Biochemist: The target is the ECF RNA polymerase sigma factor SigR from Planctomycetia.

Target sequence: MNSREPLRIDNAALIQAGFRYALSLTHHTHDAEDLIQQACMKILRAKGTLVSKSYLFTTIRNQFIDAGRCRSESQAPEGSVESLAEEVTNHVLTVDRRLDMEQVLDCLRTEEREALFLNCVEGYTASEIAEITGQPRGTVLSHLSRARKRLQQARSMQDQVETR

Starting minibinder: SSEEEEEDEEEYEEQERLLKDTIQAAEEAIEKQRKKGKGSSLVNILKKLLRKLKRLLKAVQRKEFDPETWKAVQRYKYYVVIILKII

Structure prediction before any mutation:
Amino acid sequence: MNSREPLRIDNAALIQAGFRYALSLTHHTHDAEDLIQQACMKILRAKGTLVSKSYLFTTIRNQFIDAGRCRSESQAPEGSVESLAEEVTNHVLTVDRRLDMEQVLDCLRTEEREALFLNCVEGYTASEIAEITGQPRGTVLSHLSRARKRLQQARSMQDQVETR
Amino acid sequence: SSEEEEEDEEEYEEQERLLKDTIQAAEEAIEKQRKKGKGSSLVNILKKLLRKLKRLLKAVQRKEFDPETWKAVQRYKYYVVIILKII
């Protein structure tokens, strides 16, 4: 449980951590994949190499904010209606259904889910999270407190998940 | 190159080790909650995720390399770790 020597393949570990962070932000696997790819390309073009985890995370966050700004202007759920029958036919068995945990995480705001991930999964302190997100430390602490309370009180709606 | 093969094999052994550690921590947490008589929706979710992790461990042990397997590993580890920190 003491400190572990860093792996020689730092890029693989950074990309894996970046994907998990992107997933905490987007709450959607394919969007997270696009986000990490865009961030890595931007960093490699500017620096020639992935610099650090915190730099990667900041880049991912900036890309996410920019994408969210465009998305919020054209938030239209109507696009998914015309393909409902097609989705049921083509992807019912192959599409990874929403996990119960993802439904639980729906109760969190994006900033709360982000802070929880950075603290619980990546082990960052509130001060480090404040640096990554540009939020005051007190705001980060409030996000963590609210996220923990909501998760402890959350119940899965899907006690009826019966298959596979 | 034999050096790249050693690094790939070392990476798979590392992933297998990390998965086994995560599975063990989840099993211990489930047993601790059961002994305390604490049933919750998070514990039930953890049990379901544990089954998925065990299937992924077998896939990693068979050196299945597809991108969907690697994404599933990262996704399930993320959720399990959050639950372990909350309960």

All structures and binding effects discussed here are computed, not measured.

What does E7Q/I83L do to the binder?

Structural biologist: E7->Q/I83->L ranks level with the start, which remains our reference, the best design so far. In helix 1, Q7 only grazes target R8. In helix 3, leucine rests against target M101 just as isoleucine does.

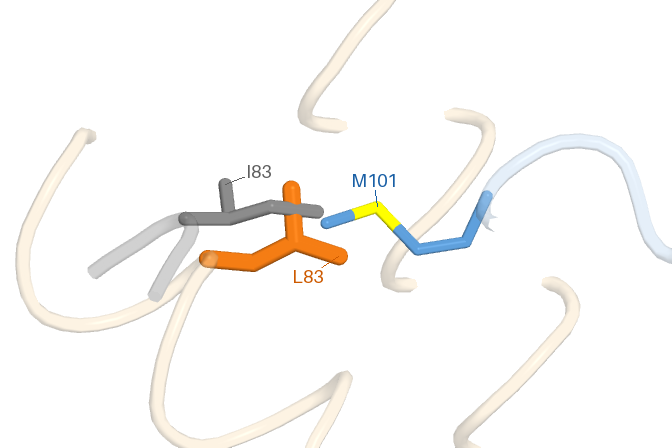
I83->L beside target M101, with the old side chain gray, the new one orange and the target blue. In every panel, a dashed line is a polar contact in that particular model; the discussion ignores those that don't recur across predictions.

Biochemist: How about I45->L/K52->Y, in helix 2?

Structural biologist: It ranks worse. Binder position 45 keeps target M101 but loses D100, while position 52 leaves target L99 and merely brushes L93. Either loss of packing could be responsible.

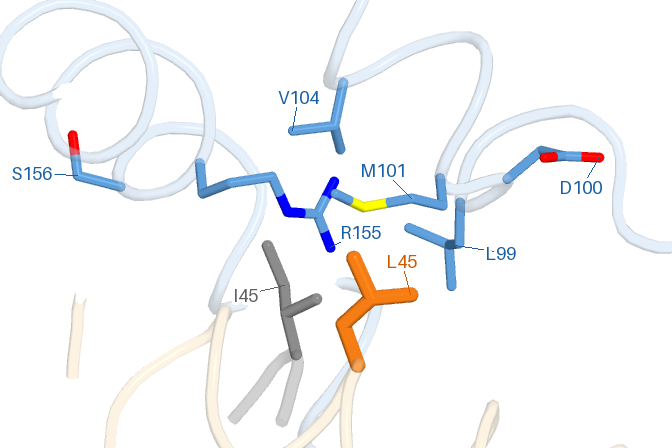
I45->L with target D100, M101 and V104.

Biochemist: And Q15->N/V81->F, in helices 1 and 3?

Structural biologist: The modelled interaction gets weaker. Asparagine, one carbon shorter, loses the hydrogen bond to target Q16. Phenylalanine still meets target V121, so the lost bond is a plausible cause, though the ring's bulk may also matter.

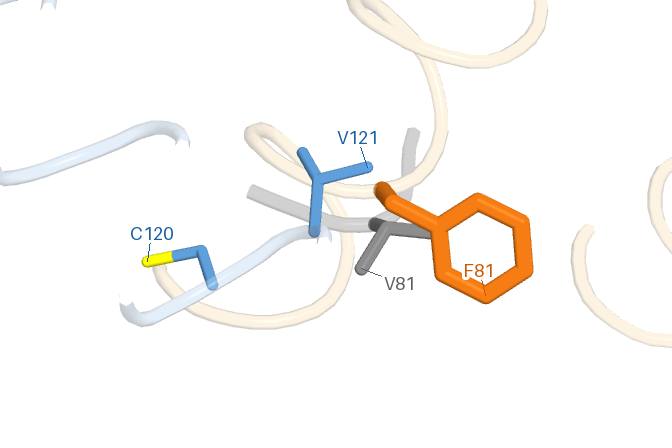
V81->F with target C120 and V121.

Biochemist: What happens with I45->V/I86->V?

Structural biologist: The ranking hardly moves. Binder V45 retains target D100 and M101, while V86, late in helix 3, keeps target L151 but loses R148 and Q152. New contacts, from binder E11 to target Q16 and binder L42 to target V104, may compensate.

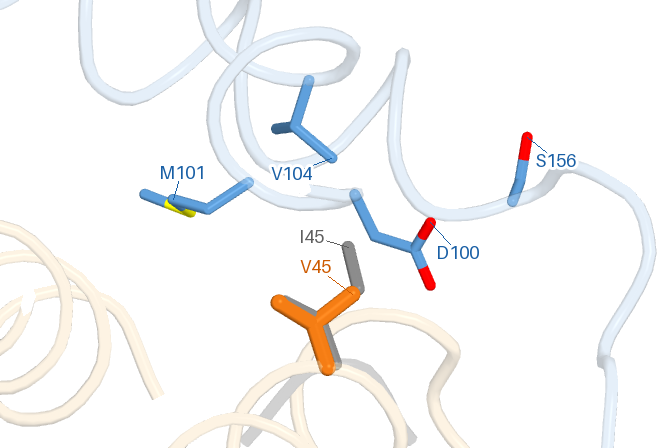
I45->V with target D100, M101 and V104.

Biochemist: What about L18->V/K48->Y?

Structural biologist: That scores below the reference. Binder position 18 has little target contact either way. In helix 2, tyrosine trades lysine's salt bridge with target D100 for packing against R98. The charge pair may be worth more, but the mutations aren't separated.

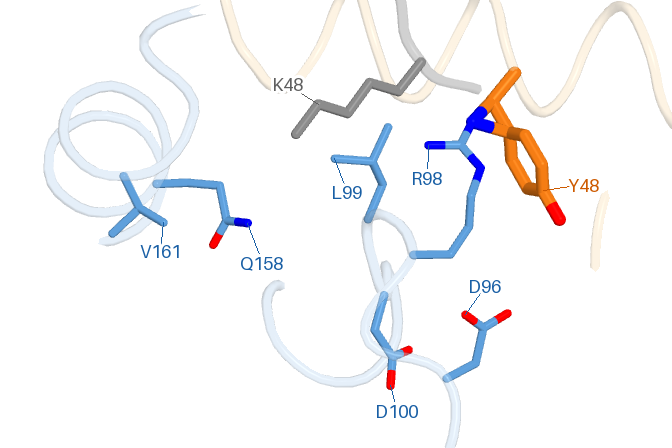
K48->Y with target R98, L99 and D100.

Biochemist: And L84->I, in helix 3?

Structural biologist: It ranks better and becomes the reference. Neither side chain steadily touches the target, so direct contacts don't explain it. Elsewhere, binder W70 gains target I15, and binder K77 now packs against target R20 without their positive charges crowding. Perhaps the helix settles differently.

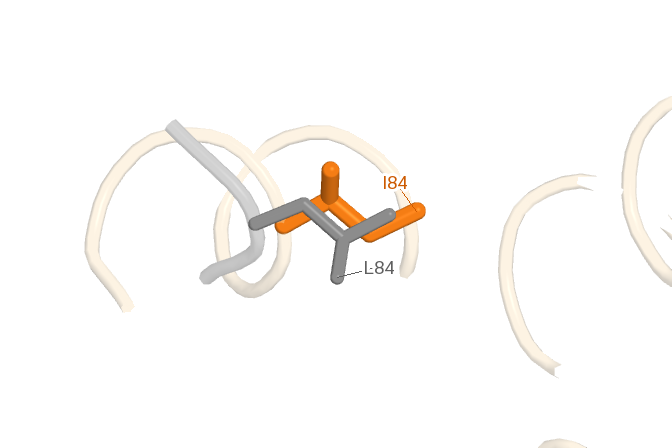
L84->I, with no target residue near enough to show.

Biochemist: How does S40->T fare, in the loop before helix 2?

Structural biologist: About the same, so it isn't kept. Serine and threonine both lie against target R155. Binder R75 gains a hydrogen bond to target T29, without evident benefit.

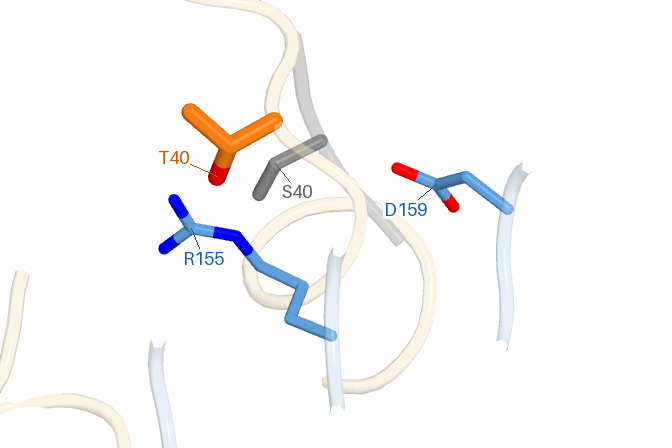
S40->T with target R155 and D159.

Biochemist: What comes of V81->I/I86->W?

Structural biologist: The design ranks worse. Binder I81 keeps target V121, and W86 adds target L116 to R148 and L151. However, binder K77 again brings its charge near target R20. The larger side chains may shift helix 3 unfavorably despite the added contact.

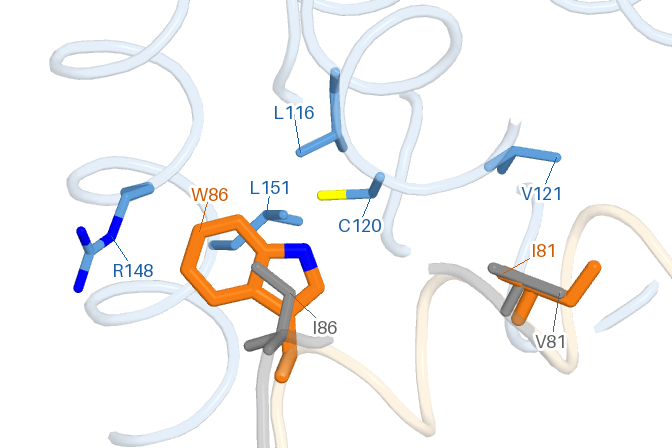
V81->I/I86->W with target L116, V121, R148 and L151.

Biochemist: And V73->I/I82->L, in the same helix?

Structural biologist: The modelled interaction gets stronger, and both mutations join I84 in the reference. Binder position 73 makes no steady target contact before or after. L82 keeps target M101 and L116, gives up V121, and gains L105 and C120. Binder Q74 adds a hydrogen bond to target Q16, and binder R75 one to the backbone of target R97. Leucine's shape may suit this hydrophobic patch, although neither mutation can be credited alone.

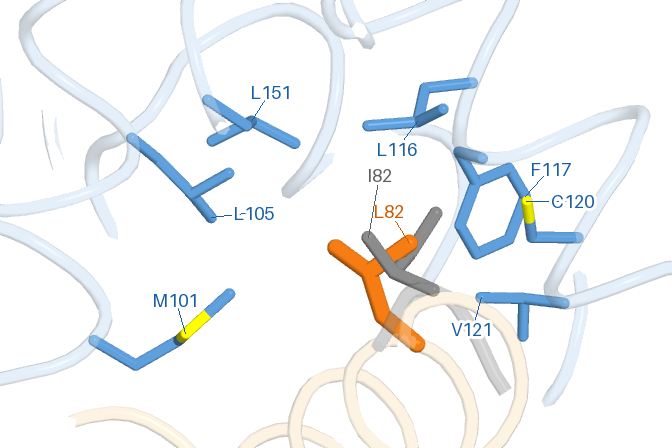
I82->L with target M101, L105, L116, C120 and V121.

Biochemist: What does N44->Q/I87->Q do?

Structural biologist: It scores roughly even with the reference. Binder position 44, in helix 2, stays off the target, and the terminal Q87 only skims target R155. Binder Q15 loses its hydrogen bond to target Q16, suggesting that this bond is dispensable here.

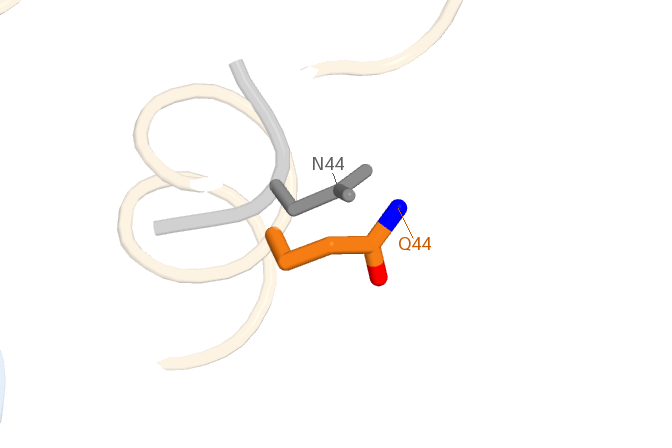
N44->Q, with no target residue near enough to show.

Biochemist: How about S41->V/V81->K?

Structural biologist: It scores below the reference. Binder S41, at the start of helix 2, hydrogen bonds to target D159 through side chain and backbone; valine offers only packing. Binder K81 still touches target V121, but both it and K77 put positive charge near target R20. Lost bonds and repulsion could each contribute.

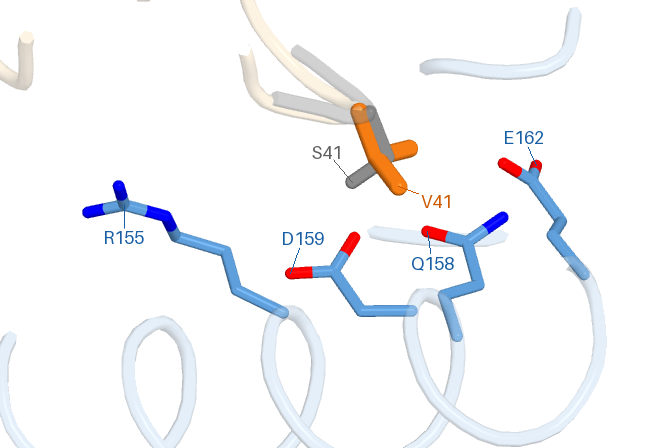
S41->V with target R155, Q158 and D159.

Biochemist: And Q74->D, in helix 3?

Structural biologist: That ranks far worse. Glutamine hydrogen bonds to target Q16 and R20 while nestling against them and F19. Aspartate keeps the packing but replaces those bonds with a salt bridge to R20. Binder W70 also loses target I15 and F19. Apparently a short, charged side chain can't substitute for a longer amide that both donates and accepts hydrogen bonds.

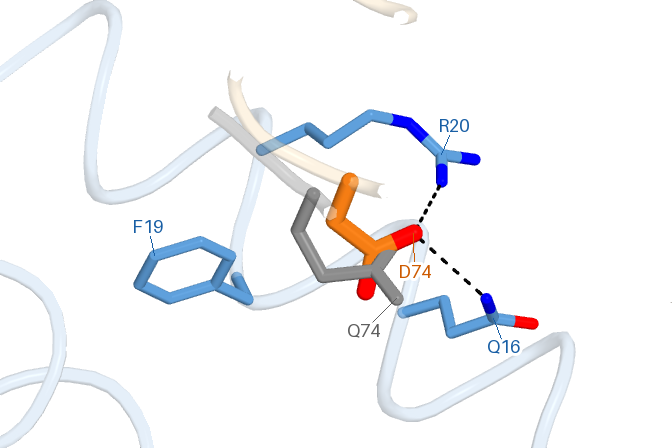
Q74->D with target Q16, F19 and R20.

Biochemist: What about the combination Q74->D/V81->K?

Structural biologist: The modelled interaction is far weaker than the reference's. Binder D74 makes the same trade, K81 stays against target V121, and binder W70 loses target I15, Q16 and F19. Since Q74->D alone brings a large drop, it probably accounts for much of this one.

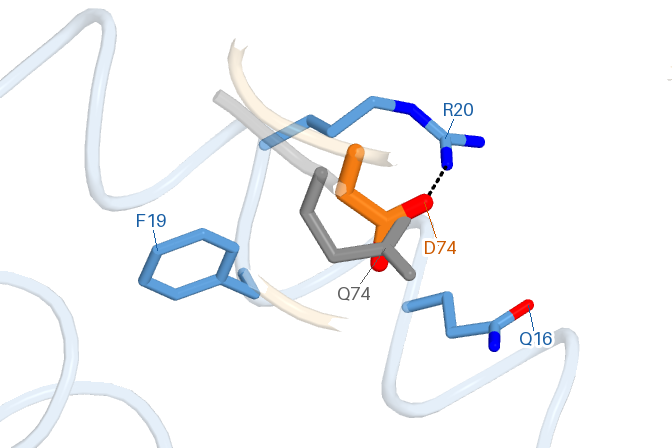
Q74->D in the double mutant, with target Q16, F19 and R20.

Biochemist: What happens with A59->G, in helix 2?

Structural biologist: The ranking is essentially unchanged. Neither residue has a lasting target contact, and a new salt bridge between binder R75 and target D96 brings no clear gain.

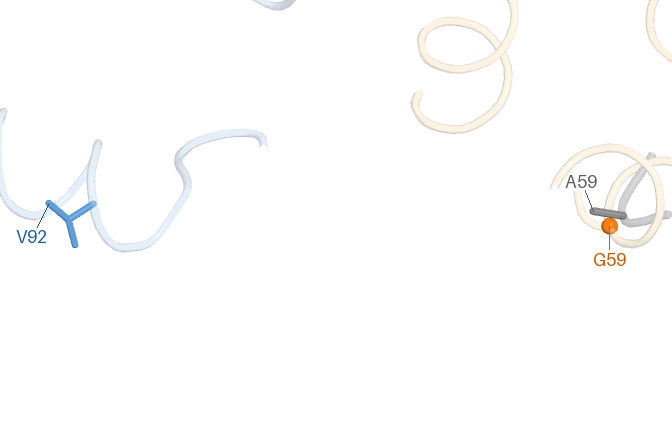
A59->G with target V92.

Biochemist: And K77->F, in helix 3?

Structural biologist: It ranks alongside the reference, so lysine stays. Both side chains lean on target R20, which suggests that the contact doesn't need a charge on the binder's side.

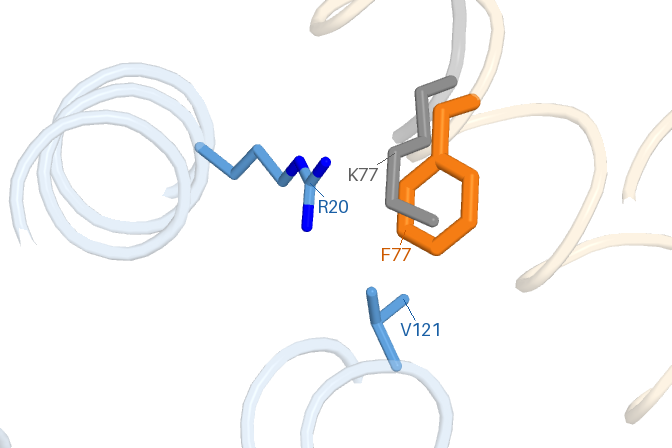
K77->F with target R20 and V121.

Biochemist: How does S40->T do on the current reference?

Structural biologist: Again it makes little difference. Either loop residue now only grazes target R155 and D159, so the extra methyl group seems to have little to engage.

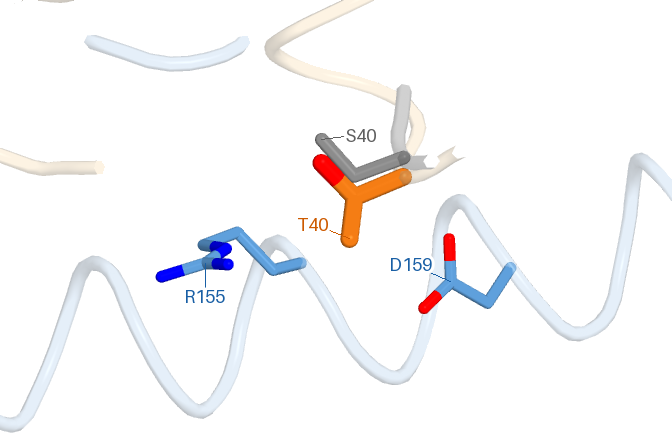
S40->T with target R155 and D159.

Biochemist: Which design is best overall?

Structural biologist: The one carrying V73->I/I82->L/L84->I. It ranks better than the start, and its interface is predicted with confidence.

Its sequence: SSEEEEEDEEEYEEQERLLKDTIQAAEEAIEKQRKKGKGSSLVNILKKLLRKLKRLLKAVQRKEFDPETWKAIQRYKYYVVLIIKII

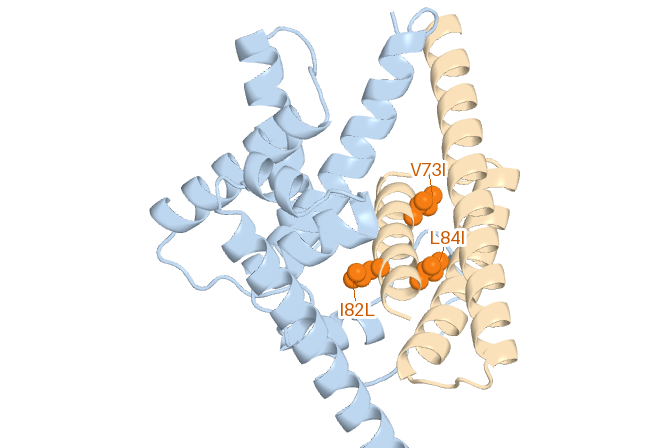
The whole complex, with the target pale blue, the binder pale orange and the V73->I/I82->L/L84->I side chains as orange spheres.

Biochemist: What does this target want from a binder?

Structural biologist: The predictions favor an interface carried by binder helix 3. The clearest preference is glutamine at 74, bonding to target Q16 and R20, with binder W70 nearby on target I15 and F19. The binder's aromatic Y78 and Y79 and aliphatic L82 together cover a hydrophobic surface that includes target L23, M101, L105, L116 and F117. Isoleucine is favored at binder position 84, apparently indirectly, while I73 and L82 are supported only as a pair.

Around that core, the models place positive binder residues opposite target acids: K48 with D100, K52 with D96, K71 with E33 and R75 with E102. Binder S41 offers a hydroxyl to target D159.

Above all, the predictions argue against aspartate at binder position 74. More tentatively, since the evidence comes from paired mutations, they disfavor larger or positive residues at 81, tryptophan at 86, valine at 41, and tyrosine in place of the lysines at 48 and 52.